# Substitutions in a minibinder for vasotocin-neurophysin VT 1

Our target was vasotocin-neurophysin VT 1 from Takifugu rubripes: ALPETGIRQCMSCGPRDRGRCFGPNICCGEALGCLMGSPETARCAGENYLLTPCQAGGRPCGSEGGRCAVSGLCCNSESCAVDSDCLGETESLEPGDSSADSSPTELLLRLLHMSSRGQSEY

We began with this 94-residue minibinder as the reference: SEKEKLLIIFFESVKIYREKGLSQVEALELFEDLAEENGLSKKNAKIMRNYLSIMPVDKLDEFGKNAIEDKEKAAEYFMSIFGGDKMFRRFLRQ

Structure prediction before any mutation:
């Protein structure tokens, strides 16, 4: 029988080598989140030239072979998205109110105190 | 509200990122430090941190430029990228 060892860890990346590559332009770490297309990801292009596959991340998520990279983020080799399935058990969002009168953009502007509500800021 | 404060801090962090020439990593650290200093929950801060991290640097630079010039334009830019994201929409409506 063959050894039970897992596949190799993907290349390290990011400050102090605390991140791991998820794809050629993706570097993830607990303190980083997932950086996409930044200088910290430059080393990750090297994974395209290694002959041995690596595995990054934990449990499966998303619909295209993604894995949870860090809390709240689901990545495959090409992209990352925010994904509540990758939050820890105490970090779930409550179901939101799905019926809002204003658009999400208008709501954001209101929360930033930028809608037309008068001249006073206090 | 905590949500309002967190969003204000998020946009201010992106503004400072651009004004001071921070790295993306430094901007993430600034945002999380400011959220902690204001007593904001780590859960909500991490959710917003994740949007800051996955924004590619070229888009983050554009976001920061908009944040310096006009916060309404910055909000519209952010929403052009993430406005369809279910998790962000739920965050806004909590």

All structures and binding changes were predicted by computer rather than measured.

## M55W

Binder M55 sat in a loop, without lasting target contact. With M55W, predicted binding came out about equal to the reference. Tryptophan found no steady partner either, so its bulk probably went unused. We kept methionine.

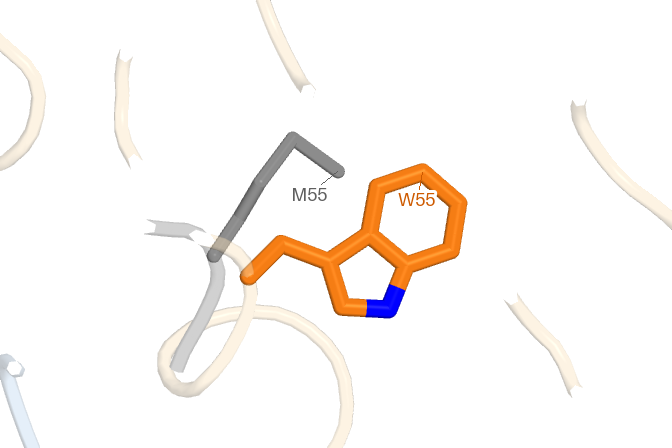
M55W, with the old side chain gray and the new orange; target residues, blue in close-ups, were too distant to draw. In every panel, a dashed line is a polar contact in that particular model; a bond that most other predictions lack is treated as absent in the text.

## K71I and E72G

In binder helix 5, K71 touched target M114, and E72 touched target L109. Relative to the reference, modelled binding persisted essentially unchanged, and neither substitution was kept. Isoleucine met target L112 while glycine nearly let go of L109, perhaps an even trade.

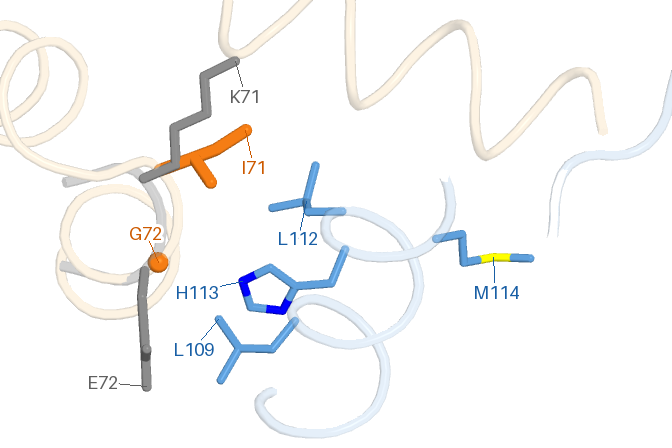
K71I and E72G beside target L109, L112, H113 and M114.

## K71E

This mutant reversed the charge of the lysine against target M114. The predicted call was no real effect on binding. Glutamate touched target L112 and hydrogen-bonded to H113, suggesting that this position could accommodate varied chemistry. The reference stood.

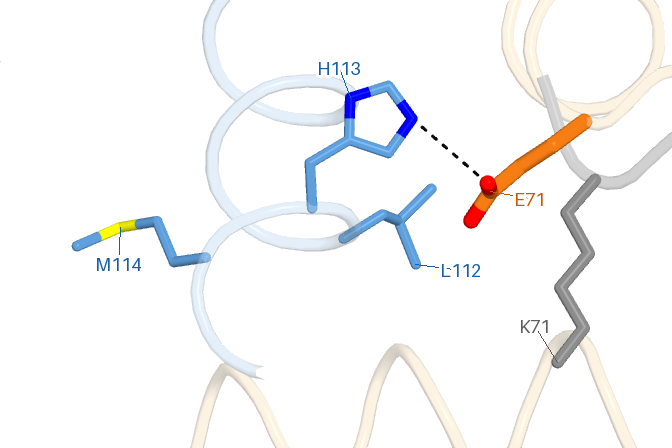
K71E beside target L112, H113 and M114.

## N50Q and R90E

Binder N50, in helix 3, hydrogen-bonded to the target's S71 backbone and touched its L73; binder R90, in helix 6, grazed target E94 through G96. Think of this pair as a predicted downgrade to binding. The mutant could not be placed reliably, leaving no contacts to interpret. Longer glutamine might have spoiled the hydrogen bond, or glutamate repelled target E94. We dropped both.

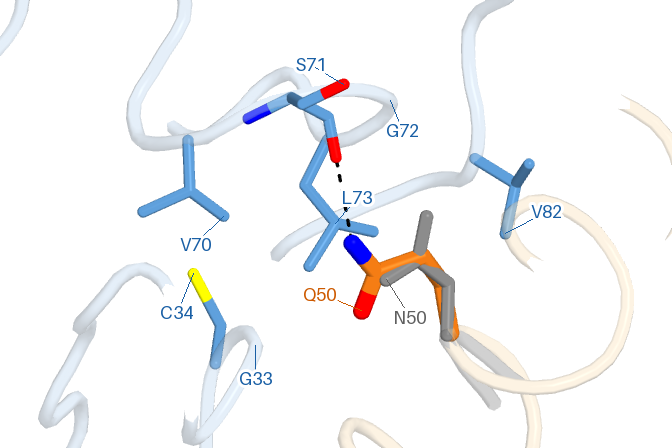
N50Q with target residues including S71, G72 and L73.

## E4R, L28I and N44Y

Binder E4, in helix 1, touched target L111; L28, in helix 2, touched target L32; and N44, in helix 3, had no regular partner. The prediction classed this mutant as affinity-enhancing, and it became the reference.

Arginine hydrogen-bonded to the target's L111 backbone and reached its M114, tyrosine settled against target L93, and isoleucine only brushed target L32 and L35. The longer reach and aromatic surface plausibly helped, though no substitution was tested alone.

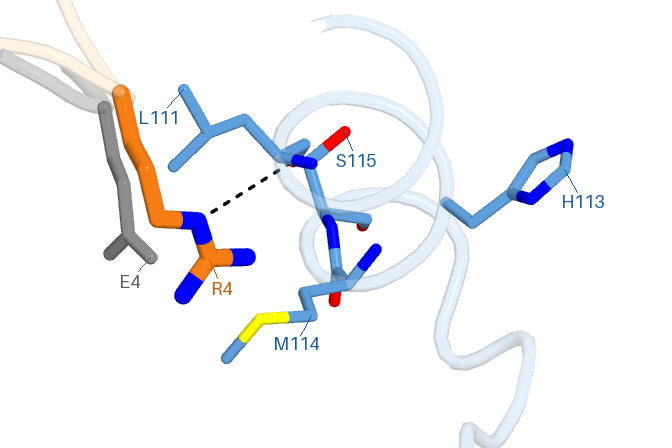
E4R beside target L111, H113, M114 and S115.

## R90K

Binder R90 now lay along target L93, E94 and P95. In the model, R90K looked like a worse binder than the reference, so arginine stayed. Lysine retained only L93, while binder K3, L7 and V25 each lost a target leucine contact. The cost may have come from those distant shifts rather than from position 90 itself.

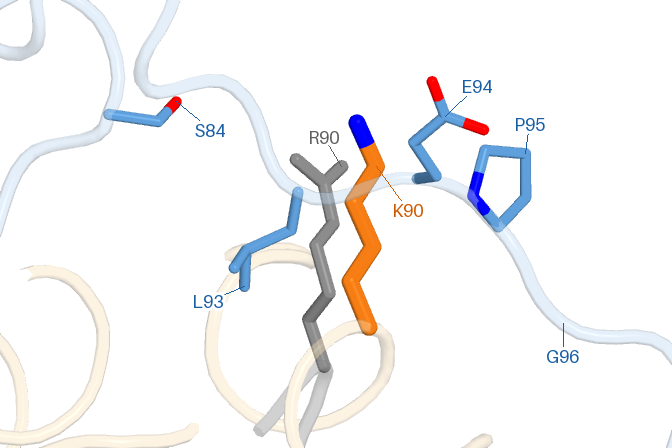
R90K beside target L93, E94 and P95.

## Q24M, I54V and M79V

Binder Q24, in helix 2, touched target L35. I54, in helix 3, shared a backbone hydrogen bond with target C34, and M79, in helix 5, met target P104, T105 and L108. With these substitutions, computed binding came out level with the reference, and none was kept.

Positions 24 and 79 held their partners. V54 lost the hydrogen bond but lay against target C80, A81 and V82, which possibly compensated.

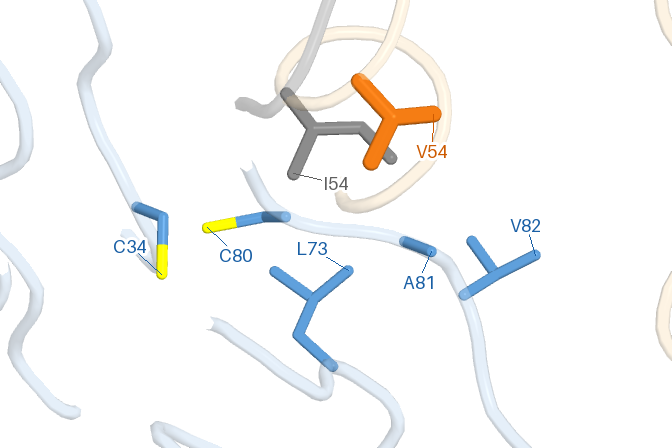
I54V among target C34, L73, C80, A81 and V82.

## E32R

Binder E32, in helix 2, only skimmed target A31. Relative to the reference, predicted binding improved slightly, and we carried E32R forward. Arginine skimmed the same residue, so the contacts did not explain the gain.

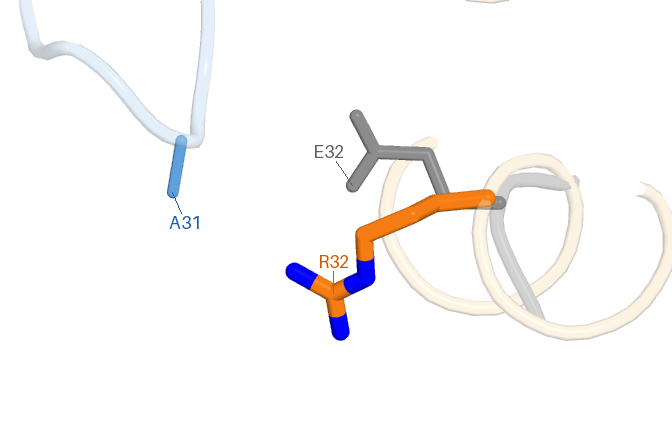
E32R near target A31.

## R32L, L92R and R93Y

Binder R32 grazed target A31. In helix 6, L92 nestled against target P104, L107 and L108, while R93 hydrogen-bonded to the target backbone at S99 and S102. The predicted call was reduced binding, and the reference stood.

The binder adopted another pose: R92 formed salt bridges with target E64 and E78, Y93 met target N25, M36 and G37, and binder L32 had no steady partner. Charging a hydrophobic contact while removing hydrogen-bond donors may have disfavored the original arrangement.

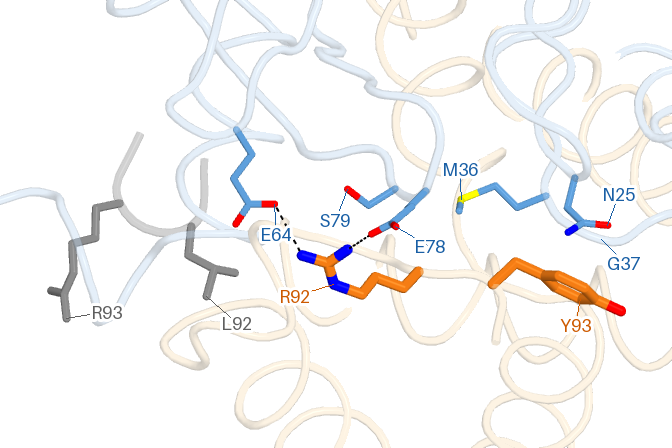
L92R and R93Y, with the old binder overlaid on the new pose, near target N25, M36, E64 and E78.

## V57L, F63L and E76R

In binder helix 4, V57 brushed target S38 and F63 had no lasting contact; in helix 5, E76 brushed target L109. Think of this trio as a slight upgrade to predicted binding; it became the reference. L57 and R76 rested more fully on those same partners, perhaps through longer reach, while L63 stayed off the interface. Their contributions could not be separated.

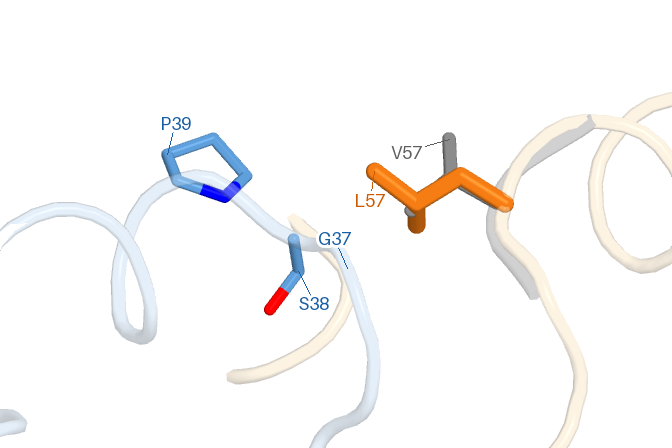
V57L beside target G37, S38 and P39.

## R90K again

In the updated reference, binder R90 still touched target L93, E94 and P95. This time the prediction classed R90K as affinity-neutral, and we kept arginine. Lysine again held only L93, but now also hydrogen-bonded to its backbone, possibly offsetting the loss. The substitution's effect apparently depended on the surrounding design.

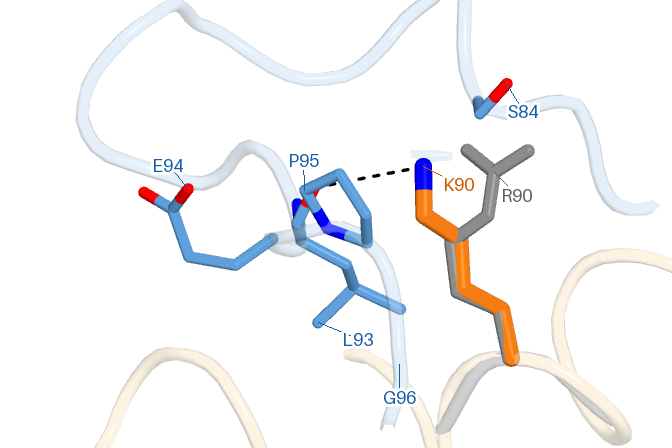
R90K near target S84 and L93 through G96.

## I28M, I47V and L92I

Binder I28 touched target L32; I47, in helix 3, touched target L93; and binder L92 met target P104, L107 and L108. The modelled mutant looked like a worse binder than the reference and was set aside.

All three positions kept their partners, and I92 added target L111, but binder V25, S53 and R76 lost contacts. Altered side-chain shapes may have disturbed the wider fit, even with hydrophobicity preserved.

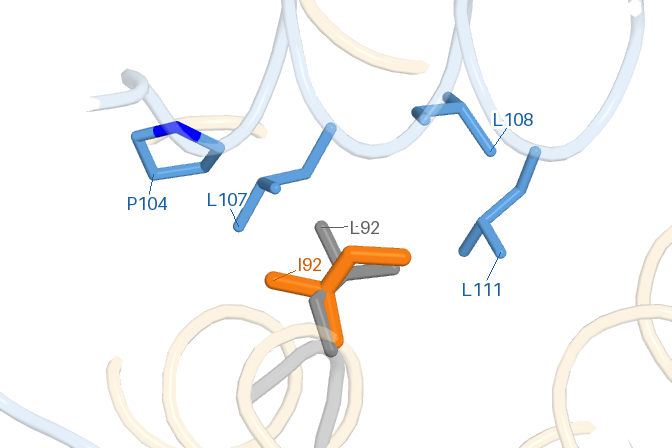
L92I among target P104, L107, L108 and L111.

## E2Q, K46I and R90K

Binder E2, in helix 1, lacked a stable partner; K46, in helix 3, grazed target E30 and S71; and R90 lay along target L93 through P95. With these substitutions, expected binding came out about equal to the reference, which we retained. Q2 remained unengaged, I46 leaned on target S71, and K90 kept only target L93. Small gains and losses may have cancelled.

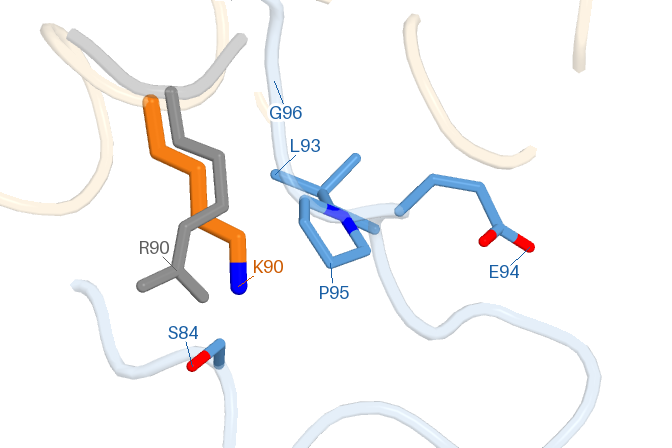
R90K with target residues including L93, E94 and P95.

## K3R and L57P

Binder K3, in helix 1, touched target L111, and L57 touched target S38. Relative to the reference, predicted binding improved, and we kept both substitutions. Arginine held the same partner, while proline covered target G37 as well as S38. Its compact ring may have suited that target loop, although K3R could also have contributed.

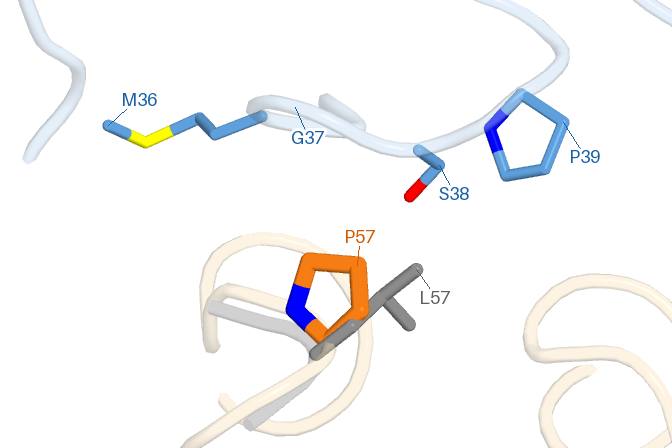
L57P beside target M36, G37, S38 and P39.

## What the predictions favored

The best design carried K3R, E4R, L28I, E32R, N44Y, V57P, F63L and E76R: SERRKLLIIFFESVKIYREKGLSQVEAIELFRDLAEENGLSKKYAKIMRNYLSIMPPDKLDELGKNAIEDKEKAARYFMSIFGGDKMFRRFLRQ

It was predicted to bind far better than the starting design, through a confidently modelled interface.

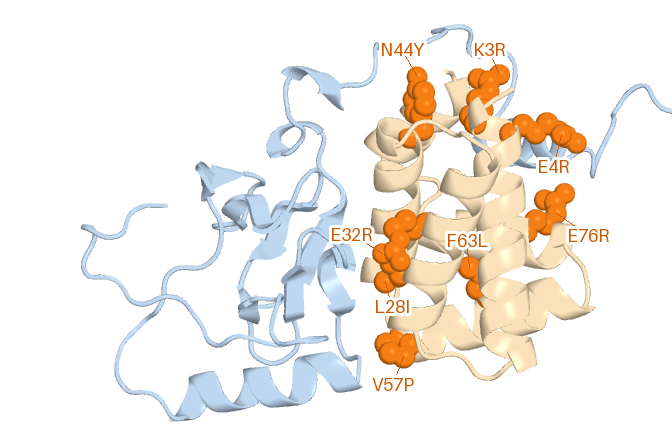
The final complex, with the target pale blue, the binder pale orange and substituted side chains as orange spheres.

The predictions favored hydrophobic binder residues L7, F11, A75, M79 and L92 against the target's leucine-rich helix, P104 through L112, with arginines at binder positions 3 and 4 alongside. Binder helix 3 supplied hydrogen bonds to the target backbone through R49, N50, S53 and I54. Binder Y44, I47, M87 and R90 gathered around target L93, binder R93 bonded to the backbone further along that loop, and proline suited binder position 57.

Positions 55 and 71 tolerated change without predicted benefit, and lysine at 90 never outperformed arginine. The predictions argued against charge or altered branching at binder position 92, and against replacing N50 or R93, though each of those warnings came from a mutant with several substitutions.